Designing a nanobody against an AsnC family regulator

The target is an AsnC family transcriptional regulator from Rhodobacterales, possibly a single domain of the full protein.

Target sequence: MTTPLIIQLRCKPGTTYAVANAILLREFHSELYSTSGDFDLLLKVYPPEDADIGYFVDECFKGIEGIERTLTTLTFKAF

The binder is a 116-residue nanobody, starting from this sequence: QVQLQESGGGLVQAGGSLRLSCVASGRLDDDWLMVWFRQAPGKERKFVAAIFNGRPEYAESVKGRFTISRDNAKNTVHLQMNSLKPEDTAVYYCHSGHMRSTEQYWGKGTQVTVSS

A model of the two together, with the target as the first chain:
């Protein structure tokens, strides 16, 4: 069982819902939120066991237009 | 289960208007992203407009001409299409996706044809 990644996305103005929909269509997320602040979306993703995290994240978003920045946070243990 | 059904398509002359509706048979609350796509013959589906929590977003090609709105009391999403152009000719699909799961639904589509 893997621990989740918390990934925050900054989207080009006017593209947030198109990006969110692209993620929904790919079904790799467990949770997806619209957020305020420096980022527009926050999502929770459980990578496959033994995944190369950088490669996995790149492949999840490959081909989605409108993403300006991502911030991936690894988690270690839930309380 | 949710079923989506589009209506309001048809033939219209350039410069005209149409109003599309997408009725959901099941409950869709604020956690659902509602999206209109369109697909012209031989082309990929393209994003047109979306609404989430009362806030709309539009593809650049339709800004100022199309308006998306949601009537939660009737489980209906509308797409008001004004100043129609021949390039707007397509099958228009309604899509609904749940933000906190992988649950999603598609409508069957409604044809919009804009003649010059």
């Amino acid at each position: 069982m893997t621990t989740p990644l918390i990934i925050q996305l900054r989207c080009k103005p006017g593209t947030t819902y198109a990006v969110a929909n692209a993620i929904l269509l790919r079904e790799f997320h467990s949770e997806l939120y619209s957020t305020s602040g420096d980022f527009d979306l926050l999502l929770k993703v459980y990578p496959p066991e033994d995944a190369d995290i950088g490669y996995f994240v790149d492949e999840c978003f490959k081909g989605i237009e409108g993403i300006e920045r991502t911030l991936t946070t690894l988690t270690f243990k839930a309380f | 289960q949710v079923q989506l059904q589009e209506s309001g398509g048809g033939l219209v002359q350039a410069g005209g208007s149409l109003r599309l509706s997408c009725v959901a048979s099941g409950r869709l609350d604020d956690d659902w992203l509602m999206v209109w796509f369109r697909q012209a013959p031989g082309k990929e589906r393209k994003f047109v407009a979306a609404i989430f929590n009362g806030r709309p977003e539009y593809a650049e090609s339709v800004k100022g001409r199309f308006t998306i709105s949601r009537d939660n009391a009737k489980n209906t999403v509308h797409l008001q299409m004004n100043s129609l152009k021949p390039e707007d000719t397509a099958v228009y699909y309604c899509h609904s996706g749940h933000m906190r799961s992988t649950e999603q639904y598609w409508g069957k589509g409604t044809q919009v044809t804009v003649s010059s």

Residues are numbered sequentially along each chain, without an antibody numbering scheme. The site on the target comprises a helix bearing T16, Y17, A18, A20, N21, L24 and L25, the flanking loop residues G14, T15 and E27 to H29, and a strand from S30 to S34. All structures and effects here are model predictions, untested by experiment.

At the start, the binder's CDR1 and CDR2 loops and part of its framework lie against the helix, while CDR3 reaches from the helix to the strand. Each candidate makes substitutions in the binder and is compared with the working design, the best so far.

The first candidate acquires L33G in CDR1 and P56T in CDR2, and the complex is predicted to be far less stable. L33 rests against the target's Y17, A20, N21 and L24, whereas P56 only grazes Y17. The variant cannot be placed reliably. Stripping away leucine's hydrophobic side chain is a likely cause, though P56T may contribute.

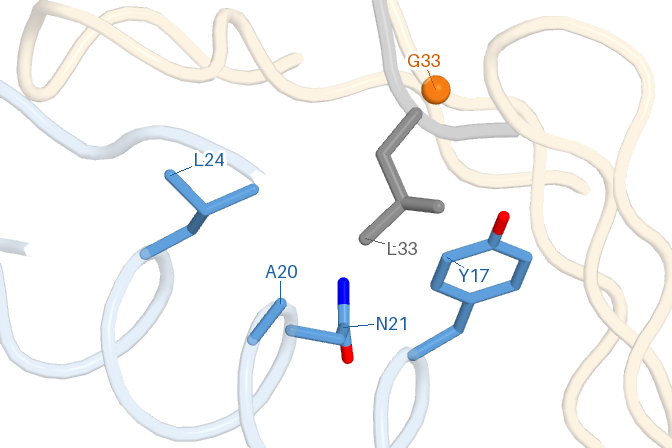
L33G, laid onto the earlier pose, with the old side chain gray, the new orange, and target residues Y17, A20, N21 and L24 blue. Dashes in these pictures mark polar contacts in a single prediction; a bond that most other predictions lack is treated as absent in the text.

Next is M34H in CDR1, a predicted improvement on the working design. Neither methionine nor histidine touches the target steadily. Elsewhere, the binder's F52 loses a backbone hydrogen bond to target Y17, and its Q104 loses contact with target L25, so the contacts do not explain the gain. M34H is carried forward.

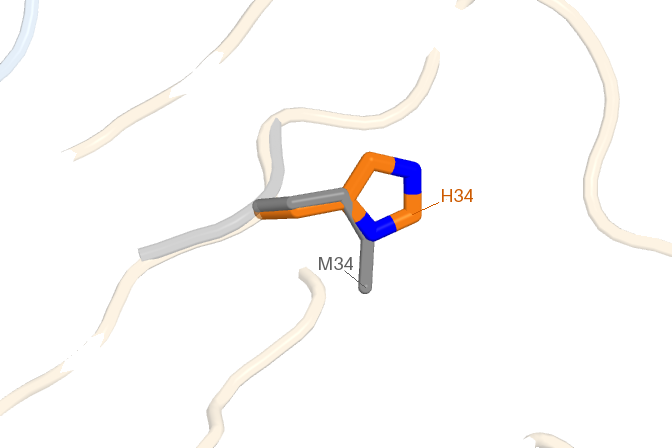
M34H, with no target residue close enough to draw.

Carrying G97A and T102I in CDR3, the binder is expected to attach less firmly. Alanine settles against target L24, which glycine only brushes, and isoleucine lies against target E27 as threonine does. Nothing there accounts for the decline, and the pair is dropped.

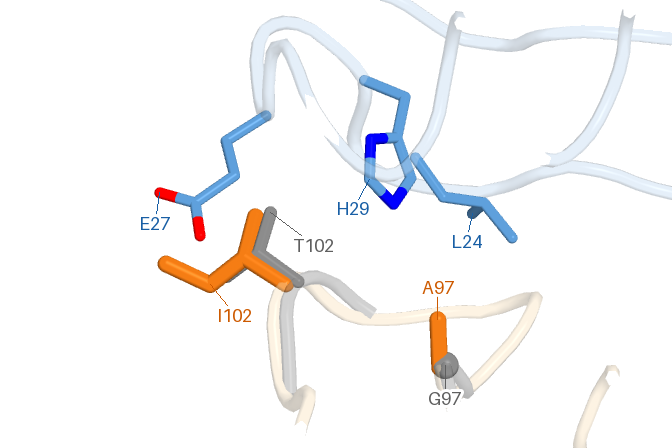
T102I and G97A with target L24, E27 and H29.

The variant with F52E and R55F in CDR2 and G97Y and Q104M in CDR3 is modelled as a much weaker binder, with no dependable placement. In the working design, F52 leans on target Y17, R55 skims it, G97 is near L24, and Q104 hydrogen bonds to E27 and the L24 backbone. Losing an aromatic contact, adding bulk or removing a polar amide could each be responsible.

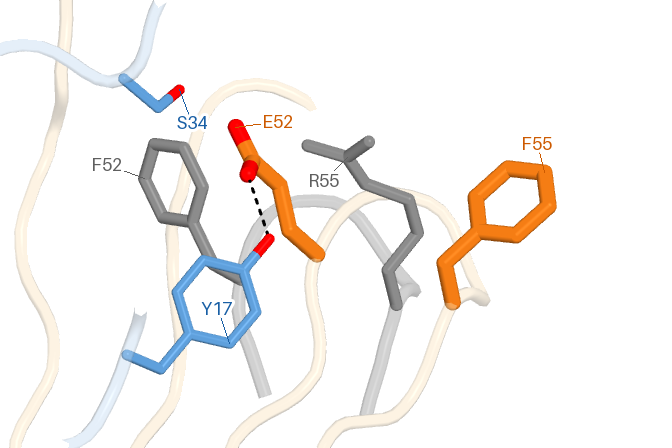
F52E and R55F with target Y17 and S34.

Put simply, F52W in CDR2 makes the binder stick less tightly in the prediction. The larger ring keeps the contact with target Y17 and also reaches S34. An added contact need not help, perhaps because tryptophan fits this space less comfortably. F52 stays.

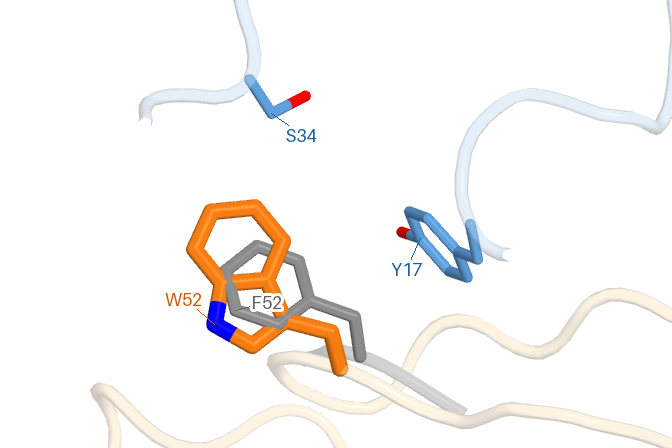
F52W with target Y17 and S34.

If the binder acquires E57I in CDR2 and G97F in CDR3, the computed complex is far less stable. E57 nestles against target G14, T16 and Y17 and hydrogen bonds to the backbone of the latter two. A carboxylate suits the exposed backbone NH groups at the start of a helix, and isoleucine cannot bond to them. Phenylalanine may also crowd target L24, but no trustworthy arrangement emerges to show either effect.

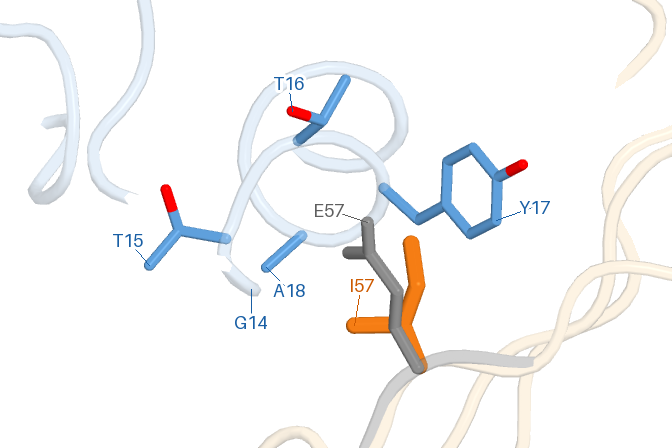
E57I, laid onto the earlier pose, with target G14 through A18.

Y58T in CDR2 is a large predicted regression. Y58 makes only glancing contact with target G14, yet the variant has no well-defined position on the target. So small a contact hardly explains the result.

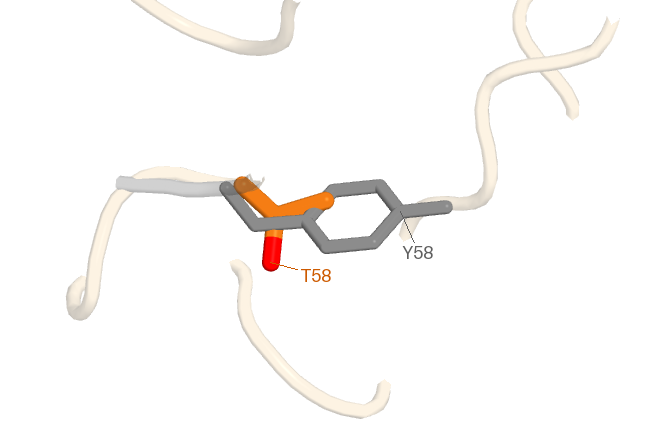
Y58T, laid onto the earlier pose, with no target residue close enough to draw.

With T102S and Q104W in CDR3, the binder is expected to attach far less firmly. Serine trims a side chain that rests on target E27, and tryptophan removes the amide that bonds to E27 and the L24 backbone. Either could matter, and the binding mode becomes uncertain.

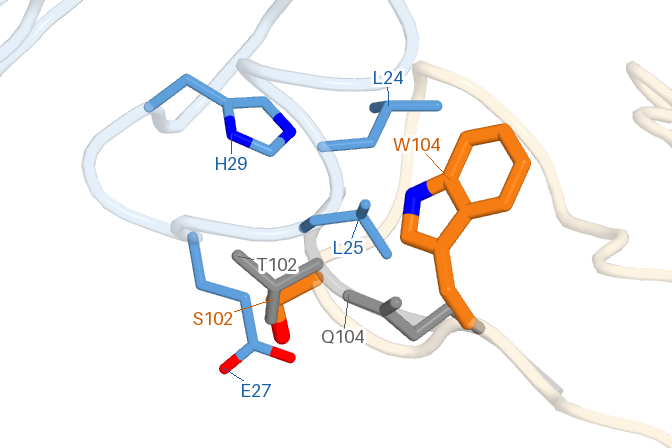
Q104W and T102S, laid onto the earlier pose, with target L24, L25, E27 and H29.

The variant combining N53Q and Y58T in CDR2 with S101R and T102I in CDR3 is predicted to be a stronger binder. Q53 and T58 make no steady target contact. R101 keeps the backbone hydrogen bond to target H29, and I102 stays against E27. Elsewhere in the binder, F47 gains contact with target Y17, M99 with L24, and H98 forms a backbone hydrogen bond to H29, while Q104 loses its bond to L24.

The interface appears to settle differently, but no single substitution can be credited. Y58T and T102I both appeared in rejected candidates, which suggests that their effects depend on context. All four are carried forward.

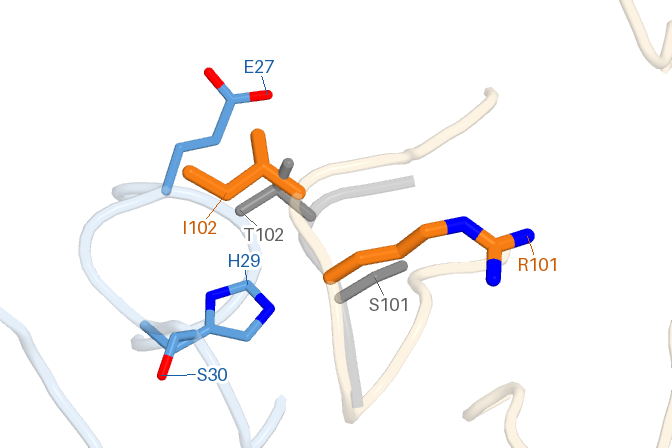
S101R and T102I with target E27, H29 and S30.

G97V in CDR3 makes the modelled binder stick much less tightly. Glycine sits just at the edge of target L24, and the valine variant cannot be positioned with confidence. Its branched side chain may be too large, a reading consistent with the tyrosine and phenylalanine candidates.

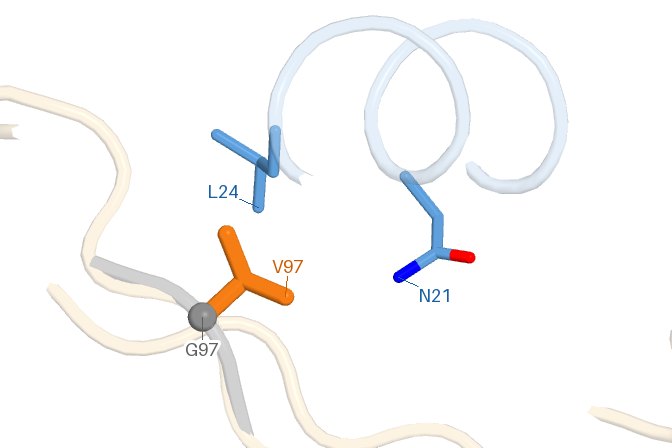
G97V, laid onto the earlier pose, with target N21 and L24.

Given L33I in CDR1, F52I and E57Q in CDR2, and H98M in CDR3, the complex is predicted to be far less stable, and its geometry is unresolved. These substitutions reshape the leucine on the target helix, remove a ring beside Y17, neutralize the carboxylate at the helix's start and replace a residue whose backbone bonds to H29. Some look conservative, but their effects cannot be separated.

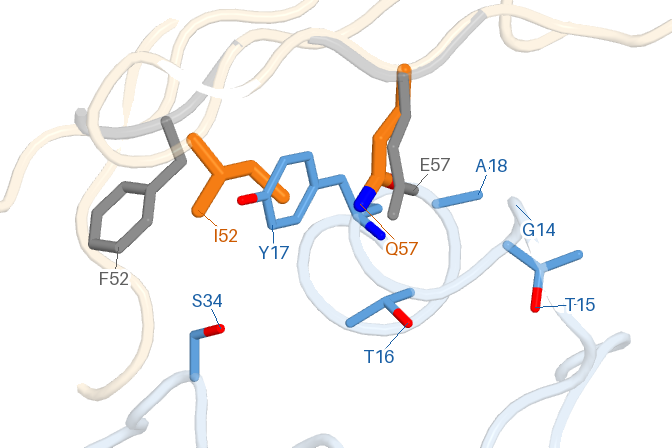
E57Q and F52I, laid onto the earlier pose, with target G14 through A18 and S34.

A50S in CDR2 is a steep computed step down from the working design. A50 touches target Y17, and with serine no convincing complex is found. The added hydroxyl probably suits this close, nonpolar contact poorly.

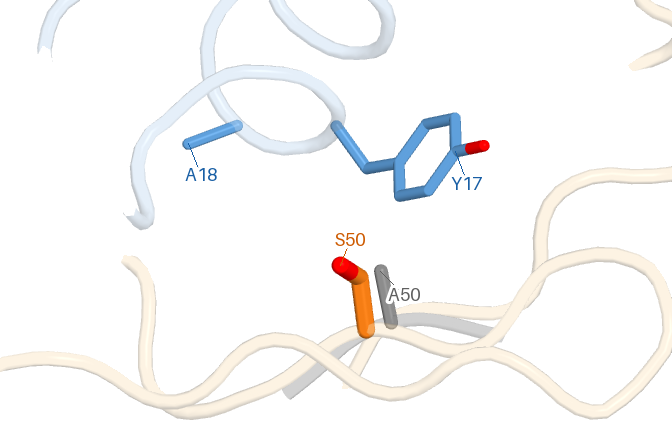
A50S with target Y17 and A18.

Carrying I102G in CDR3, the binder is expected to hold on far less firmly. Glycine gives up the contact with target E27 and merely brushes L24 and H29. The recently gained contacts of the binder's F47, H98 and M99 disappear, although M99 now meets target A20 and Q104 regains its bond to L24. A side chain at 102 may help brace CDR3 against the target loop.

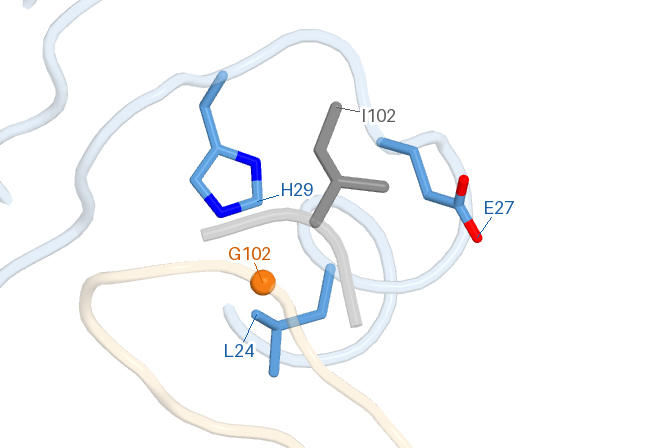
I102G with target L24, E27 and H29.

The variant with V35N in CDR1 and H98Y in CDR3 is a much weaker binder in the model. N35 hydrogen bonds to target N21, where valine simply rests, but Y98 loses the backbone bond to H29 and only skims L24. The binder's L33 slips off A20 and L24, and its F47 off Y17. F37 gains contact with target L25 and Q104 a bond to L24, but the gains apparently fail to offset the losses.

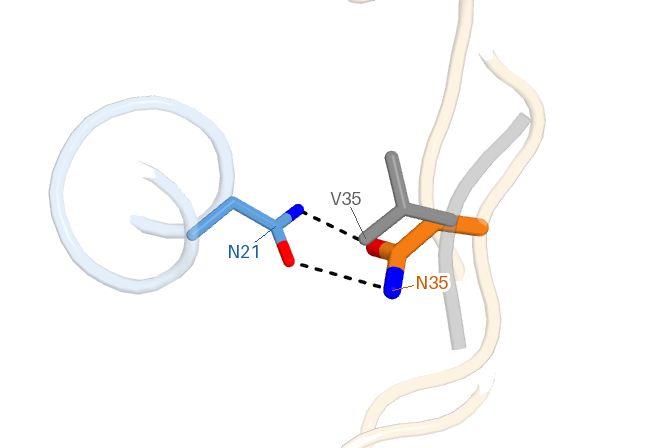
V35N with target N21.

F52V and E57T in CDR2, with R100Q and I102M in CDR3, leave the binder sticking far less tightly, by prediction. The first pair shortens side chains that meet target Y17. The second alters R100, which lies along target E31 and Y33, and I102, which meets E27. With no reliable structure, the cause remains open.

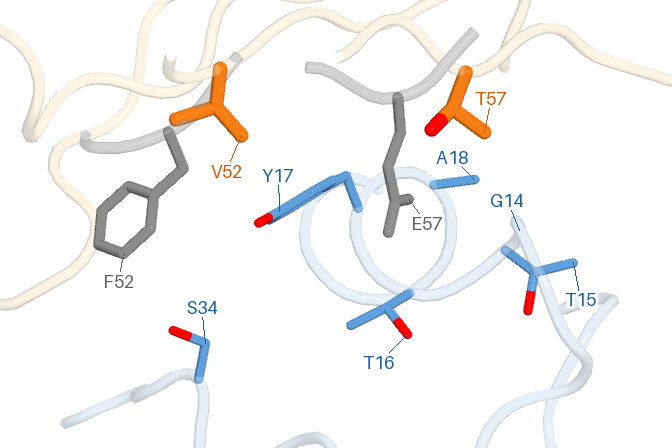
E57T and F52V with target G14 through A18 and S34.

Should the binder acquire A50K in CDR2, the complex is computed to be far less stable. A long, charged lysine replaces the methyl group against target Y17, and the binder finds no clear seat. Together with A50S, this suggests a need for a small nonpolar residue.

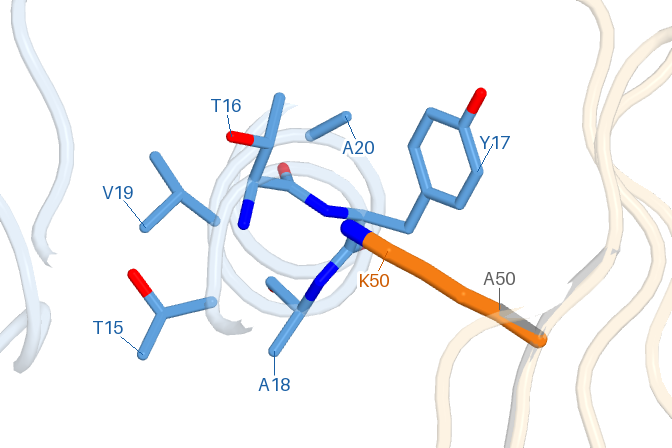
A50K, laid onto the earlier pose, with target T15 through A20.

W32Y in CDR1 with G97A in CDR3 is a predicted improvement. Neither aromatic residue at 32 contacts the target steadily, while alanine turns a marginal contact with target L24 into a close one. Its methyl may fill a gap too small for valine. However, G97A made the same contact in an earlier, rejected pair, so it cannot take sole credit. Both substitutions are kept.

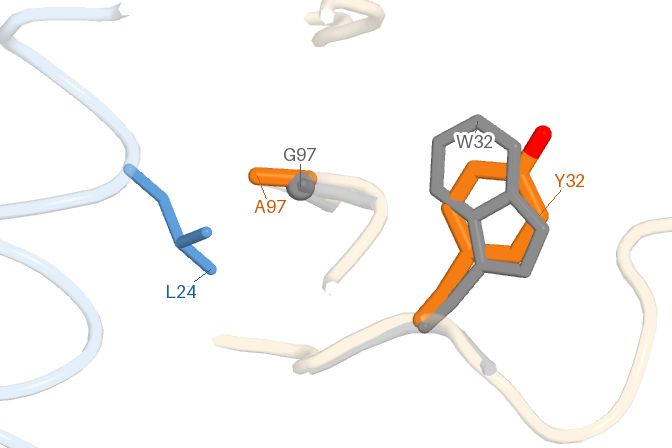
G97A and W32Y with target L24.

This last candidate is the best overall. It carries W32Y, M34H, N53Q, Y58T, G97A, S101R and T102I, and is predicted to bind far better than the starting design, with a confidently modelled interface.

Final sequence: QVQLQESGGGLVQAGGSLRLSCVASGRLDDDYLHVWFRQAPGKERKFVAAIFQGRPETAESVKGRFTISRDNAKNTVHLQMNSLKPEDTAVYYCHSAHMRRIEQYWGKGTQVTVSS

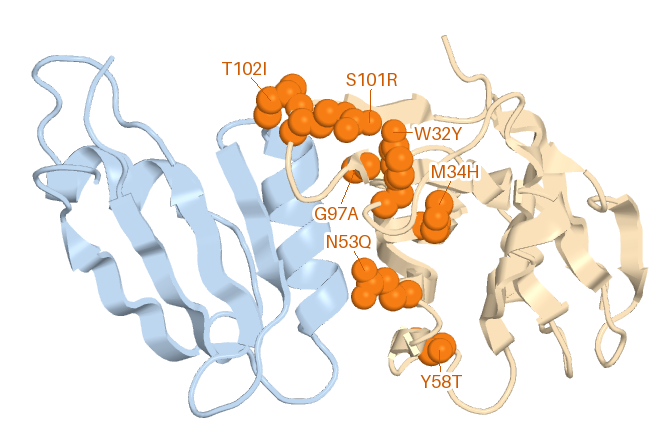
The final complex, with the target pale blue, the binder pale orange and side chains that differ from the start as orange spheres.

The predictions favor a binder that surrounds the target's Y17 with L33, F47, A50 and F52, keeping 50 small and nonpolar and preferring phenylalanine to tryptophan at 52. They favor keeping the carboxylate of binder E57 at the start of the helix, although it is never changed alone. Target N21 is met by the binder's nonpolar L33, V35 and F37 and a hydrogen bond from H95, and target L25 by H95 and W106.

In CDR3, the favored design has a small residue at 97 against target L24, backbone hydrogen bonds from 98 and 101 to target H29 and from 99 to L32, and R100 along the strand. Isoleucine at 102 and the amide of Q104 meet target E27. The predictions disfavor polar or long side chains at 50, anything larger than alanine at 97, and glycine at 102, and they give no support to trading established contacts for a new hydrogen bond.